Scientist: A phenylalanine juts from a helix at this site on an ABC transporter from Lactobacillales. The binder is an antibody Fv.

The target sequence is: MSEGVINAIDHLLEIINQYQIEDVNPQIKTLMNLKGFLDANGILDEREKLDVYKSLFPPHGGLSDIYYWDDDFETRKEVNDSIESALKIIANYLLDR

The starting binder is: VH: EVQLVQSGAEVKKPGSSVKVSCKASGGRFRSYAISWVRQAPGQGLEWMGGIIPYNGKTNYAQKFQGRVTITADESTSTAYMELSSLRSEDTAVYYCARGSPLFPDSMESWGQGTLVTVSS VL: NFMLTQPHSVSESPGKTVTISCTRSSGSIGDYFVYWYQQRPGSAPTTVIYRNTDRPSGVPDRFSGSIDSSSNSASLTISGLKTEDEADYYCQSSDLETDILVFGGGTKLTVL

Co-folded model of the target and the binder:
């Protein structure tokens, strides 16, 4: 469902902004554009989903490389678990899982 | 394998306008950004602007702001670029190009180009 | 606004390797995708590298793209040069704040 993906995108963007996650500027733009298209009831086909996936999860860098470091273990675990949960929803949507 | 076919060459007088079309076939249209790029004789590529067809959102290079209008018609899978107040330095080949879906920072497929000659 | 600076020309013999640089004047090169286009005389450009390193279908694997953060540059490397590689090459990137696209000035590759 695109509503679940939109919520995951919003949550991930909030985390990126709140914790000043760096080196993902192209991915932020792609996420905002994907959200806008889905908000307008846009439907992506399999090829379009794969092209978006490659922009978000390139072989080097991108969303797969996000990790938040904090000396406080509970904060570090909570933030990174939230990142992983949002990324999983987005990736599953783009890979039709 | 999208194909972009542009309208034919034009000869224009200074002060007039030109409108070049770009018809996409063999692929999806509405979600893909279409860019317009020109190349004056002996010179490099210059991005003019682009459009995302599904919402009509446009963005223009500052140099062309106020003179260029880019539009798209989903029903015909055709994008248009109109350049007004033509001058001799606007003589160039004008290309359209389609990029990745929803990511208006690239060009992956190119039209054949349209020569526009501005002369008195 | 930013600029992408390329060498005006490069030349090399068939079978050899050439590297064309593309240096970004402001902002980190790694924060933006870099694209490479080949243009033969009298023809429309074609895309040879997208998203820094990816090759479109039909582009030989002797074409490769890379990013070097220390020099704030991207590079197009063509190995096993063939006479058919003689062309103009352009890099392109974007400005995420304004969503404008910028081409480098272009590099004329001569294969001697």

Colleague: Every structure and binding effect here is a model's prediction, with no assay behind it. Numbering is sequential along each chain. Binder residues are marked heavy or light, and the rest, like that phenylalanine, F37, are the target's.

Scientist: Heavy L102 lies against N33, L34 and F37, and heavy F103 against K29 and T30. I need something at least as good as the start. Does heavy L102N with F103S clear that bar?

Colleague: No, it is predicted to fall short. The asparagine keeps a backbone hydrogen bond to N33 and meets V52, while the serine only grazes N33. Losing hydrophobic packing probably hurts.

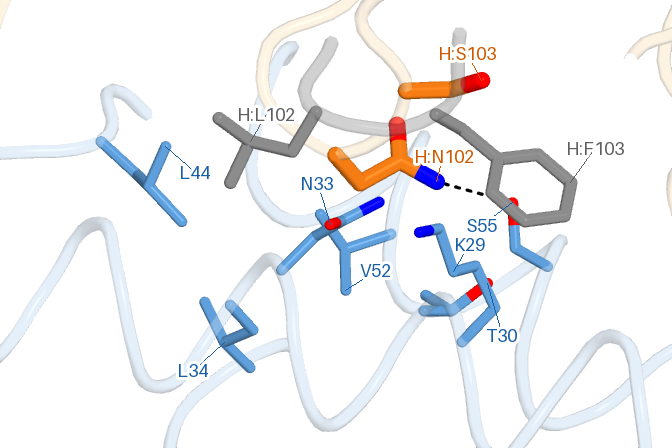
Heavy L102N and F103S, old side chains gray and new ones orange, with target residues including K29, T30, N33 and L34 in blue. The close-ups each come from a single predicted structure, whose polar contacts are dashed; the description keeps to bonds found in a majority of the models.

Scientist: Heavy S31 touches F37 and hydrogen-bonds to E48. What does heavy S31D do to affinity?

Colleague: Predicted affinity holds steady. Aspartate keeps F37 but loses E48, as does heavy R28. A new hydrogen bond from heavy Y32 to E48 may compensate. Only improvements carry forward, so the parent sequence stays.

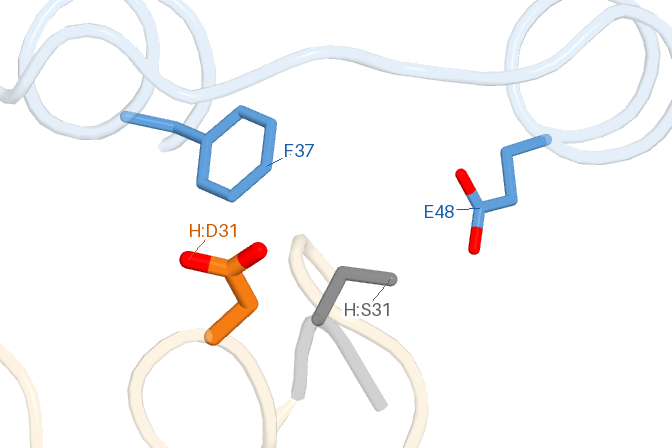
Heavy S31D beside target F37 and E48.

Scientist: Heavy P101 rests on E48, D51 and V52, and heavy L102 on N33, L34 and F37. Is binding worse or better with heavy P101K plus L102F?

Colleague: Far worse, the prediction says. No reliable bound arrangement emerges, so contacts cannot explain it.

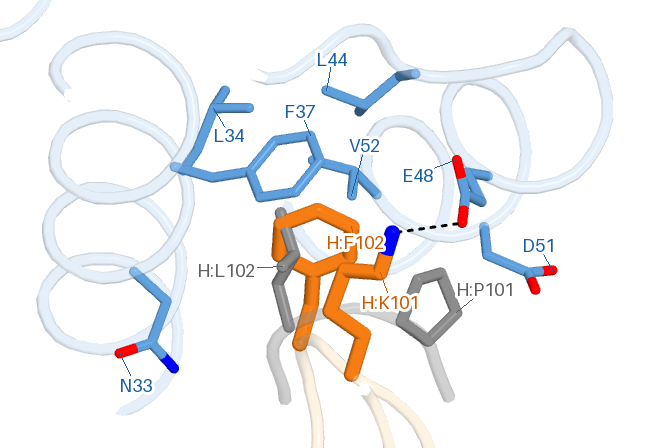
Heavy P101K and L102F with target N33, F37, E48 and D51.

Scientist: Heavy S31 contacts F37 and E48, while heavy Y54 leans on F37 and hydrogen-bonds to its backbone. Does heavy S31N with Y54L help or hurt?

Colleague: It helps predicted binding, and both mutations enter the parent sequence. Both residues touch F37, with asparagine bonding to the I43 backbone and leucine reaching A40. Either the polar link or the nonpolar fit could be responsible.

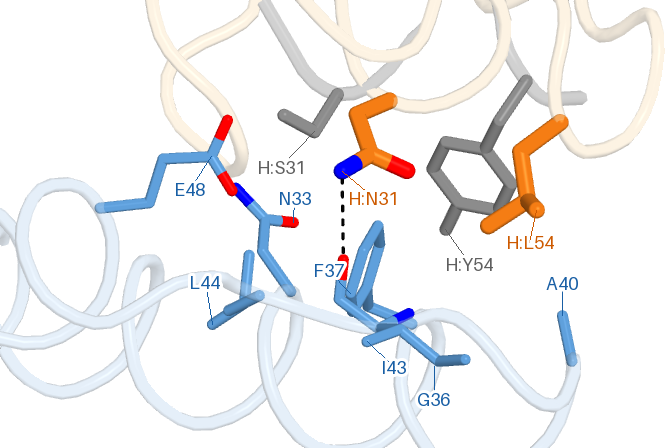
Heavy S31N and Y54L near target F37, A40 and I43.

Scientist: Heavy R28 holds I43 and forms a salt bridge with E48, and heavy N31 contacts F37 and I43. Tell me whether heavy R28T with N31I binds better or worse.

Colleague: Neither; modelled binding looks about equal, so the parent sequence stands. The binder shifts, with threonine bonding to D51 and touching R47, and both newcomers meeting E48. Heavy R30 takes over the links to I43 and E48, perhaps offsetting the losses.

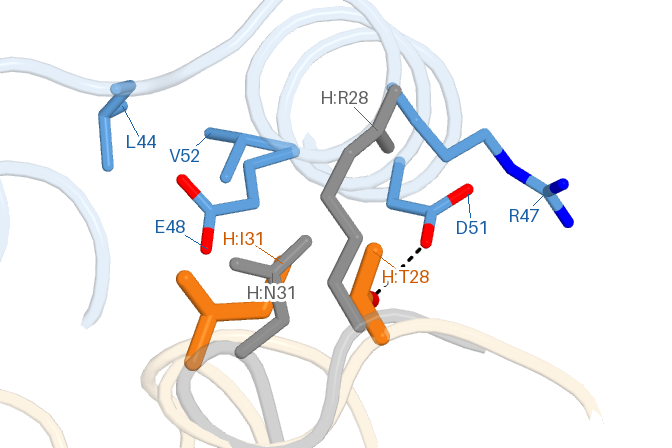
Heavy R28T and N31I near target R47, E48 and D51, with the old binder overlaid on the new pose.

Scientist: Heavy L102 sits among N33, L34, F37 and V52, and light D99 forms a salt bridge with K29. Does heavy L102M with light D99Y enhance binding?

Colleague: No, it reduces predicted binding. Methionine keeps leucine's contacts, whereas tyrosine finds no lasting partner. The lost charge pair is the likelier cause, though neither mutation appears alone.

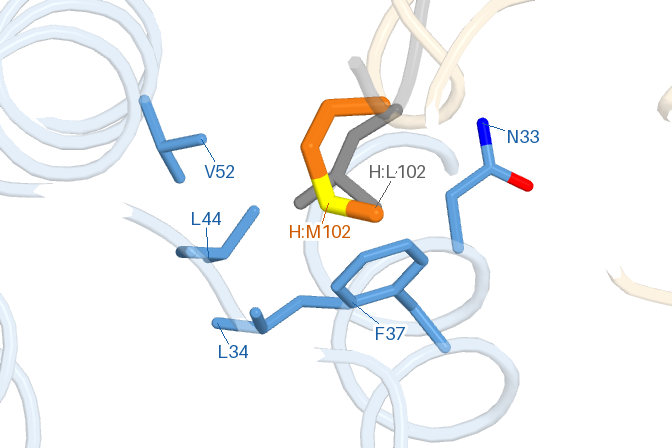
Heavy L102M among target N33, L34, F37 and V52.

Scientist: Heavy P101 now rests on L44 and E48. Is heavy P101V at least as good as the parent sequence?

Colleague: Yes, it is predicted to match it, and proline stays. Valine touches F37 instead, and may be compact enough for the loop to accommodate.

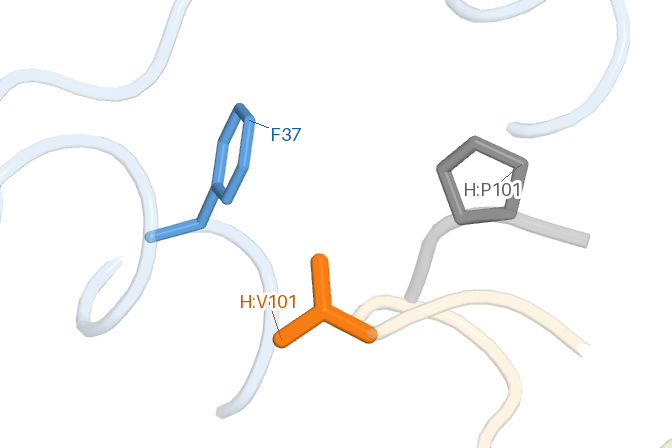
Heavy P101V beside target F37, with the old binder overlaid on the new pose.

Scientist: Light D54 has no lasting contact with the target. What does light D54F do to affinity?

Colleague: It raises predicted affinity and joins the parent sequence. The ring lies against target K54, and light R51 gains a hydrogen bond to S55. Lysine's long hydrocarbon stem plausibly suits an aromatic neighbour.

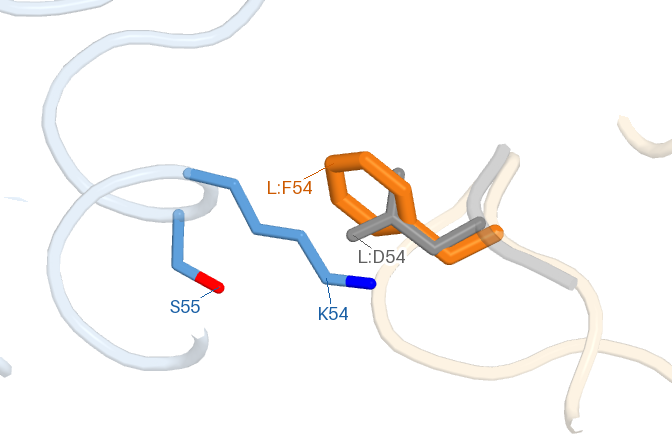
Light D54F beside target K54 and S55.

Scientist: Heavy R28 touches I43 and bonds to its backbone, and heavy Y32 hydrogen-bonds to E48. Does binding get worse or better with heavy R28I plus Y32Q?

Colleague: Worse, going by the prediction. Neither replacement engages the target steadily, and heavy P101 moves from L44 and E48 to F37. Those losses may explain it, but this step cannot divide the blame.

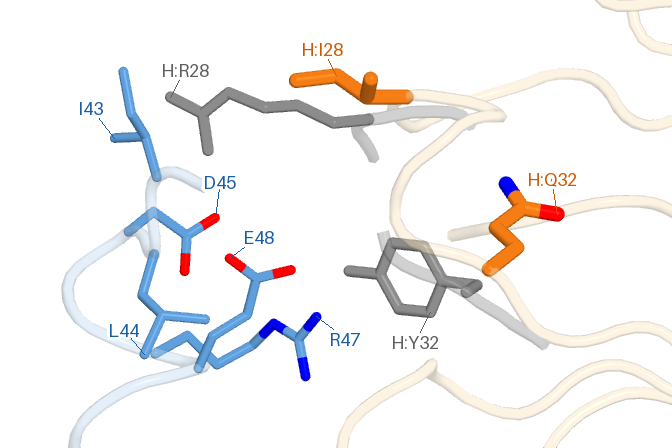
Heavy R28I and Y32Q near target I43, L44 and E48.

Scientist: Back to heavy P101, against L44 and E48. Does heavy P101L help or hurt?

Colleague: It hurts predicted binding badly. Leucine meets F37, while heavy N31 loses F37 and heavy R28 loses I43. Since valine is tolerated, leucine's extra bulk probably displaces the neighbouring loop.

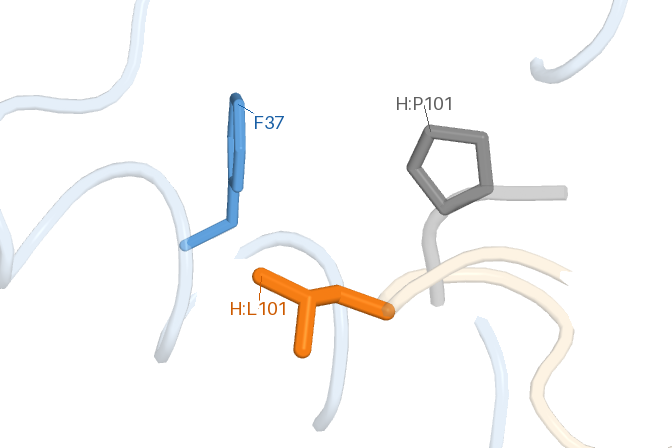
Heavy P101L beside target F37, with the old binder overlaid on the new pose.

Scientist: Light Y32 only brushes P26. Tell me whether light Y32S leaves binding better or worse.

Colleague: Better, as modelled, so the parent sequence takes it. Serine also just brushes P26, and light D31 loses its packing against N25. The contacts don't explain the gain.

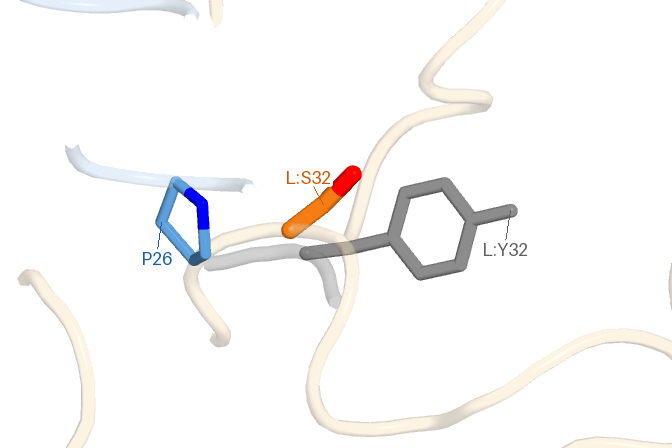
Light Y32S beside target P26.

Scientist: Heavy L54 covers F37 and A40, and light D31 hydrogen-bonds to N25. Does heavy L54S with light D31Y enhance binding?

Colleague: No, predicted binding drops sharply. Serine loses hold of the target, tyrosine rests on N25 without the hydrogen bond, and heavy N31 loses its bond to I43. Uncovering the hydrophobic patch may matter, but either mutation could contribute.

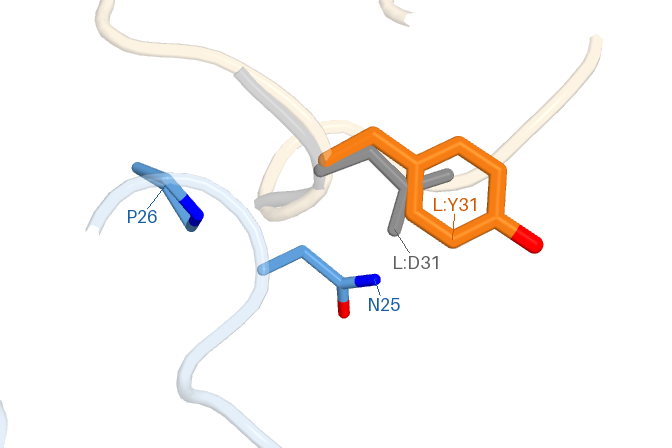
Light D31Y beside target N25 and P26.

Scientist: Light F54 lies against target K54. I need to match the parent sequence at least. Does light F54E clear that bar?

Colleague: No, it falls short in the prediction. The ring's packing is gone, glutamate sits near the negative D51, and light Y50 loses its hydrogen bond to target K54. Both acids trail phenylalanine here, suggesting a preference for nonpolar surface.

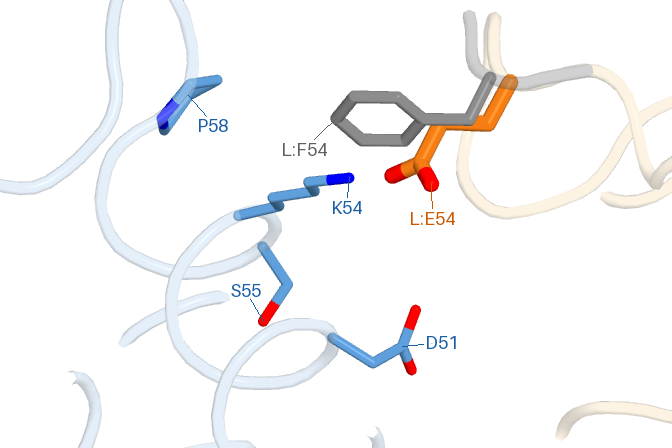
Light F54E near target D51, K54 and S55.

Scientist: Heavy R28 still touches I43 and bonds to its backbone. What does heavy R28I alone do to affinity?

Colleague: Nothing meaningful is predicted, and arginine stays. Isoleucine scarcely reaches I43, so that bond seems dispensable. This points to heavy Y32Q, alone or in combination, as the trouble in the earlier paired step.

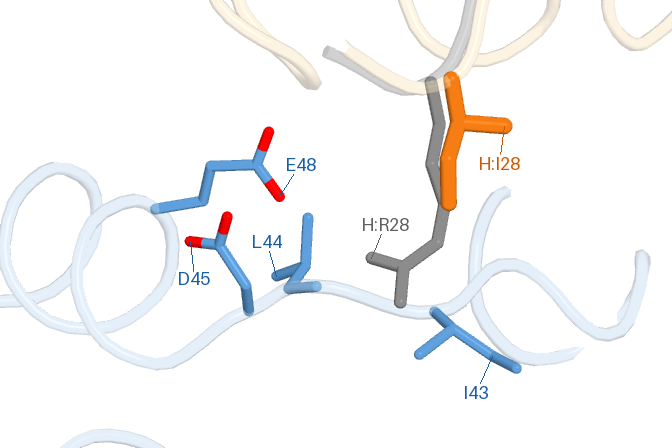
Heavy R28I near target I43, D45 and E48.

Scientist: Heavy N31 touches F37 and bonds to the I43 backbone, while light D31 bonds to N25. Is binding worse or better with heavy N31D plus light D31T?

Colleague: Worse is the prediction. Aspartate keeps F37 but loses the I43 bond, probably because it lacks asparagine's hydrogen donor. Threonine only skims N25 and P26. Either lost bond could matter.

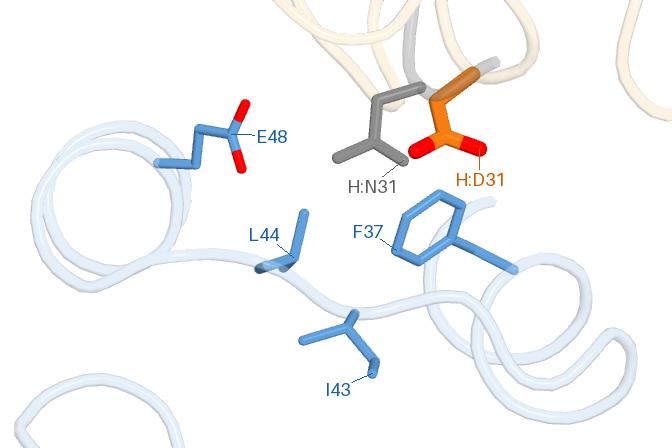
Heavy N31D near target F37, I43 and E48.

Scientist: Light S32 hardly reaches P26. Does light S32W help or hurt?

Colleague: It hurts computed binding, even though tryptophan gains packing against P26 and K29. Light L96 loses its backbone hydrogen bond to K29. Serine outranks both aromatics, so bulk here may disturb the neighbours.

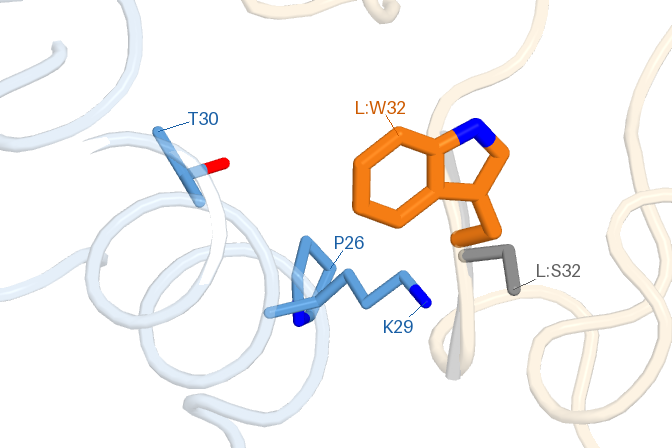
Light S32W near target P26, K29 and T30.

Scientist: Which design ranks best overall?

Colleague: The one carrying heavy S31N and Y54L with light D54F and Y32S. It is predicted to bind far better than the start, and its interface is modelled with confidence.

Its sequence is: VH: EVQLVQSGAEVKKPGSSVKVSCKASGGRFRNYAISWVRQAPGQGLEWMGGIIPLNGKTNYAQKFQGRVTITADESTSTAYMELSSLRSEDTAVYYCARGSPLFPDSMESWGQGTLVTVSS VL: NFMLTQPHSVSESPGKTVTISCTRSSGSIGDSFVYWYQQRPGSAPTTVIYRNTFRPSGVPDRFSGSIDSSSNSASLTISGLKTEDEADYYCQSSDLETDILVFGGGTKLTVL

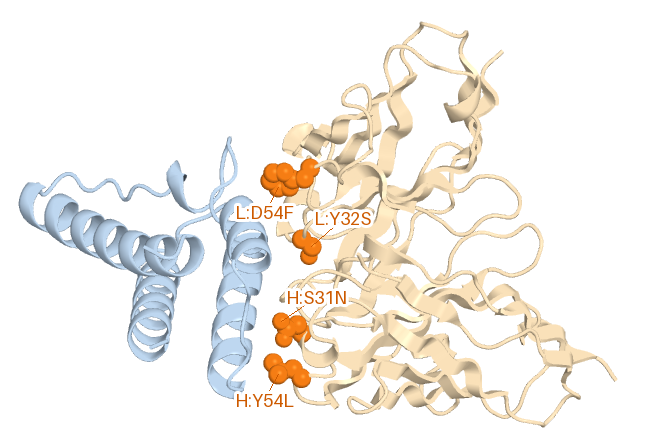
The whole final complex, target pale blue and binder pale orange, with side chains that differ from the start as orange spheres.

Scientist: So what does this target want from a binder?

Colleague: The predictions favor a hydrophobic centre, with heavy L102 on L34, F37 and V52, heavy F103 on T30, V52 and S55, and heavy L54 on F37 and A40. Around it they favor polar partners: heavy N31 for the I43 backbone, heavy Y32 near E48, light D31 for N25 and light D99 for K29. Most of that evidence comes from paired mutations.

Single mutations favor phenylalanine at light 54, a small serine at light 32 and compact proline or valine at heavy 101, while heavy 28 tolerates change. The predictions argue against bulk at heavy 101 or light 32, an acid at light 54, and small polar residues in the hydrophobic centre.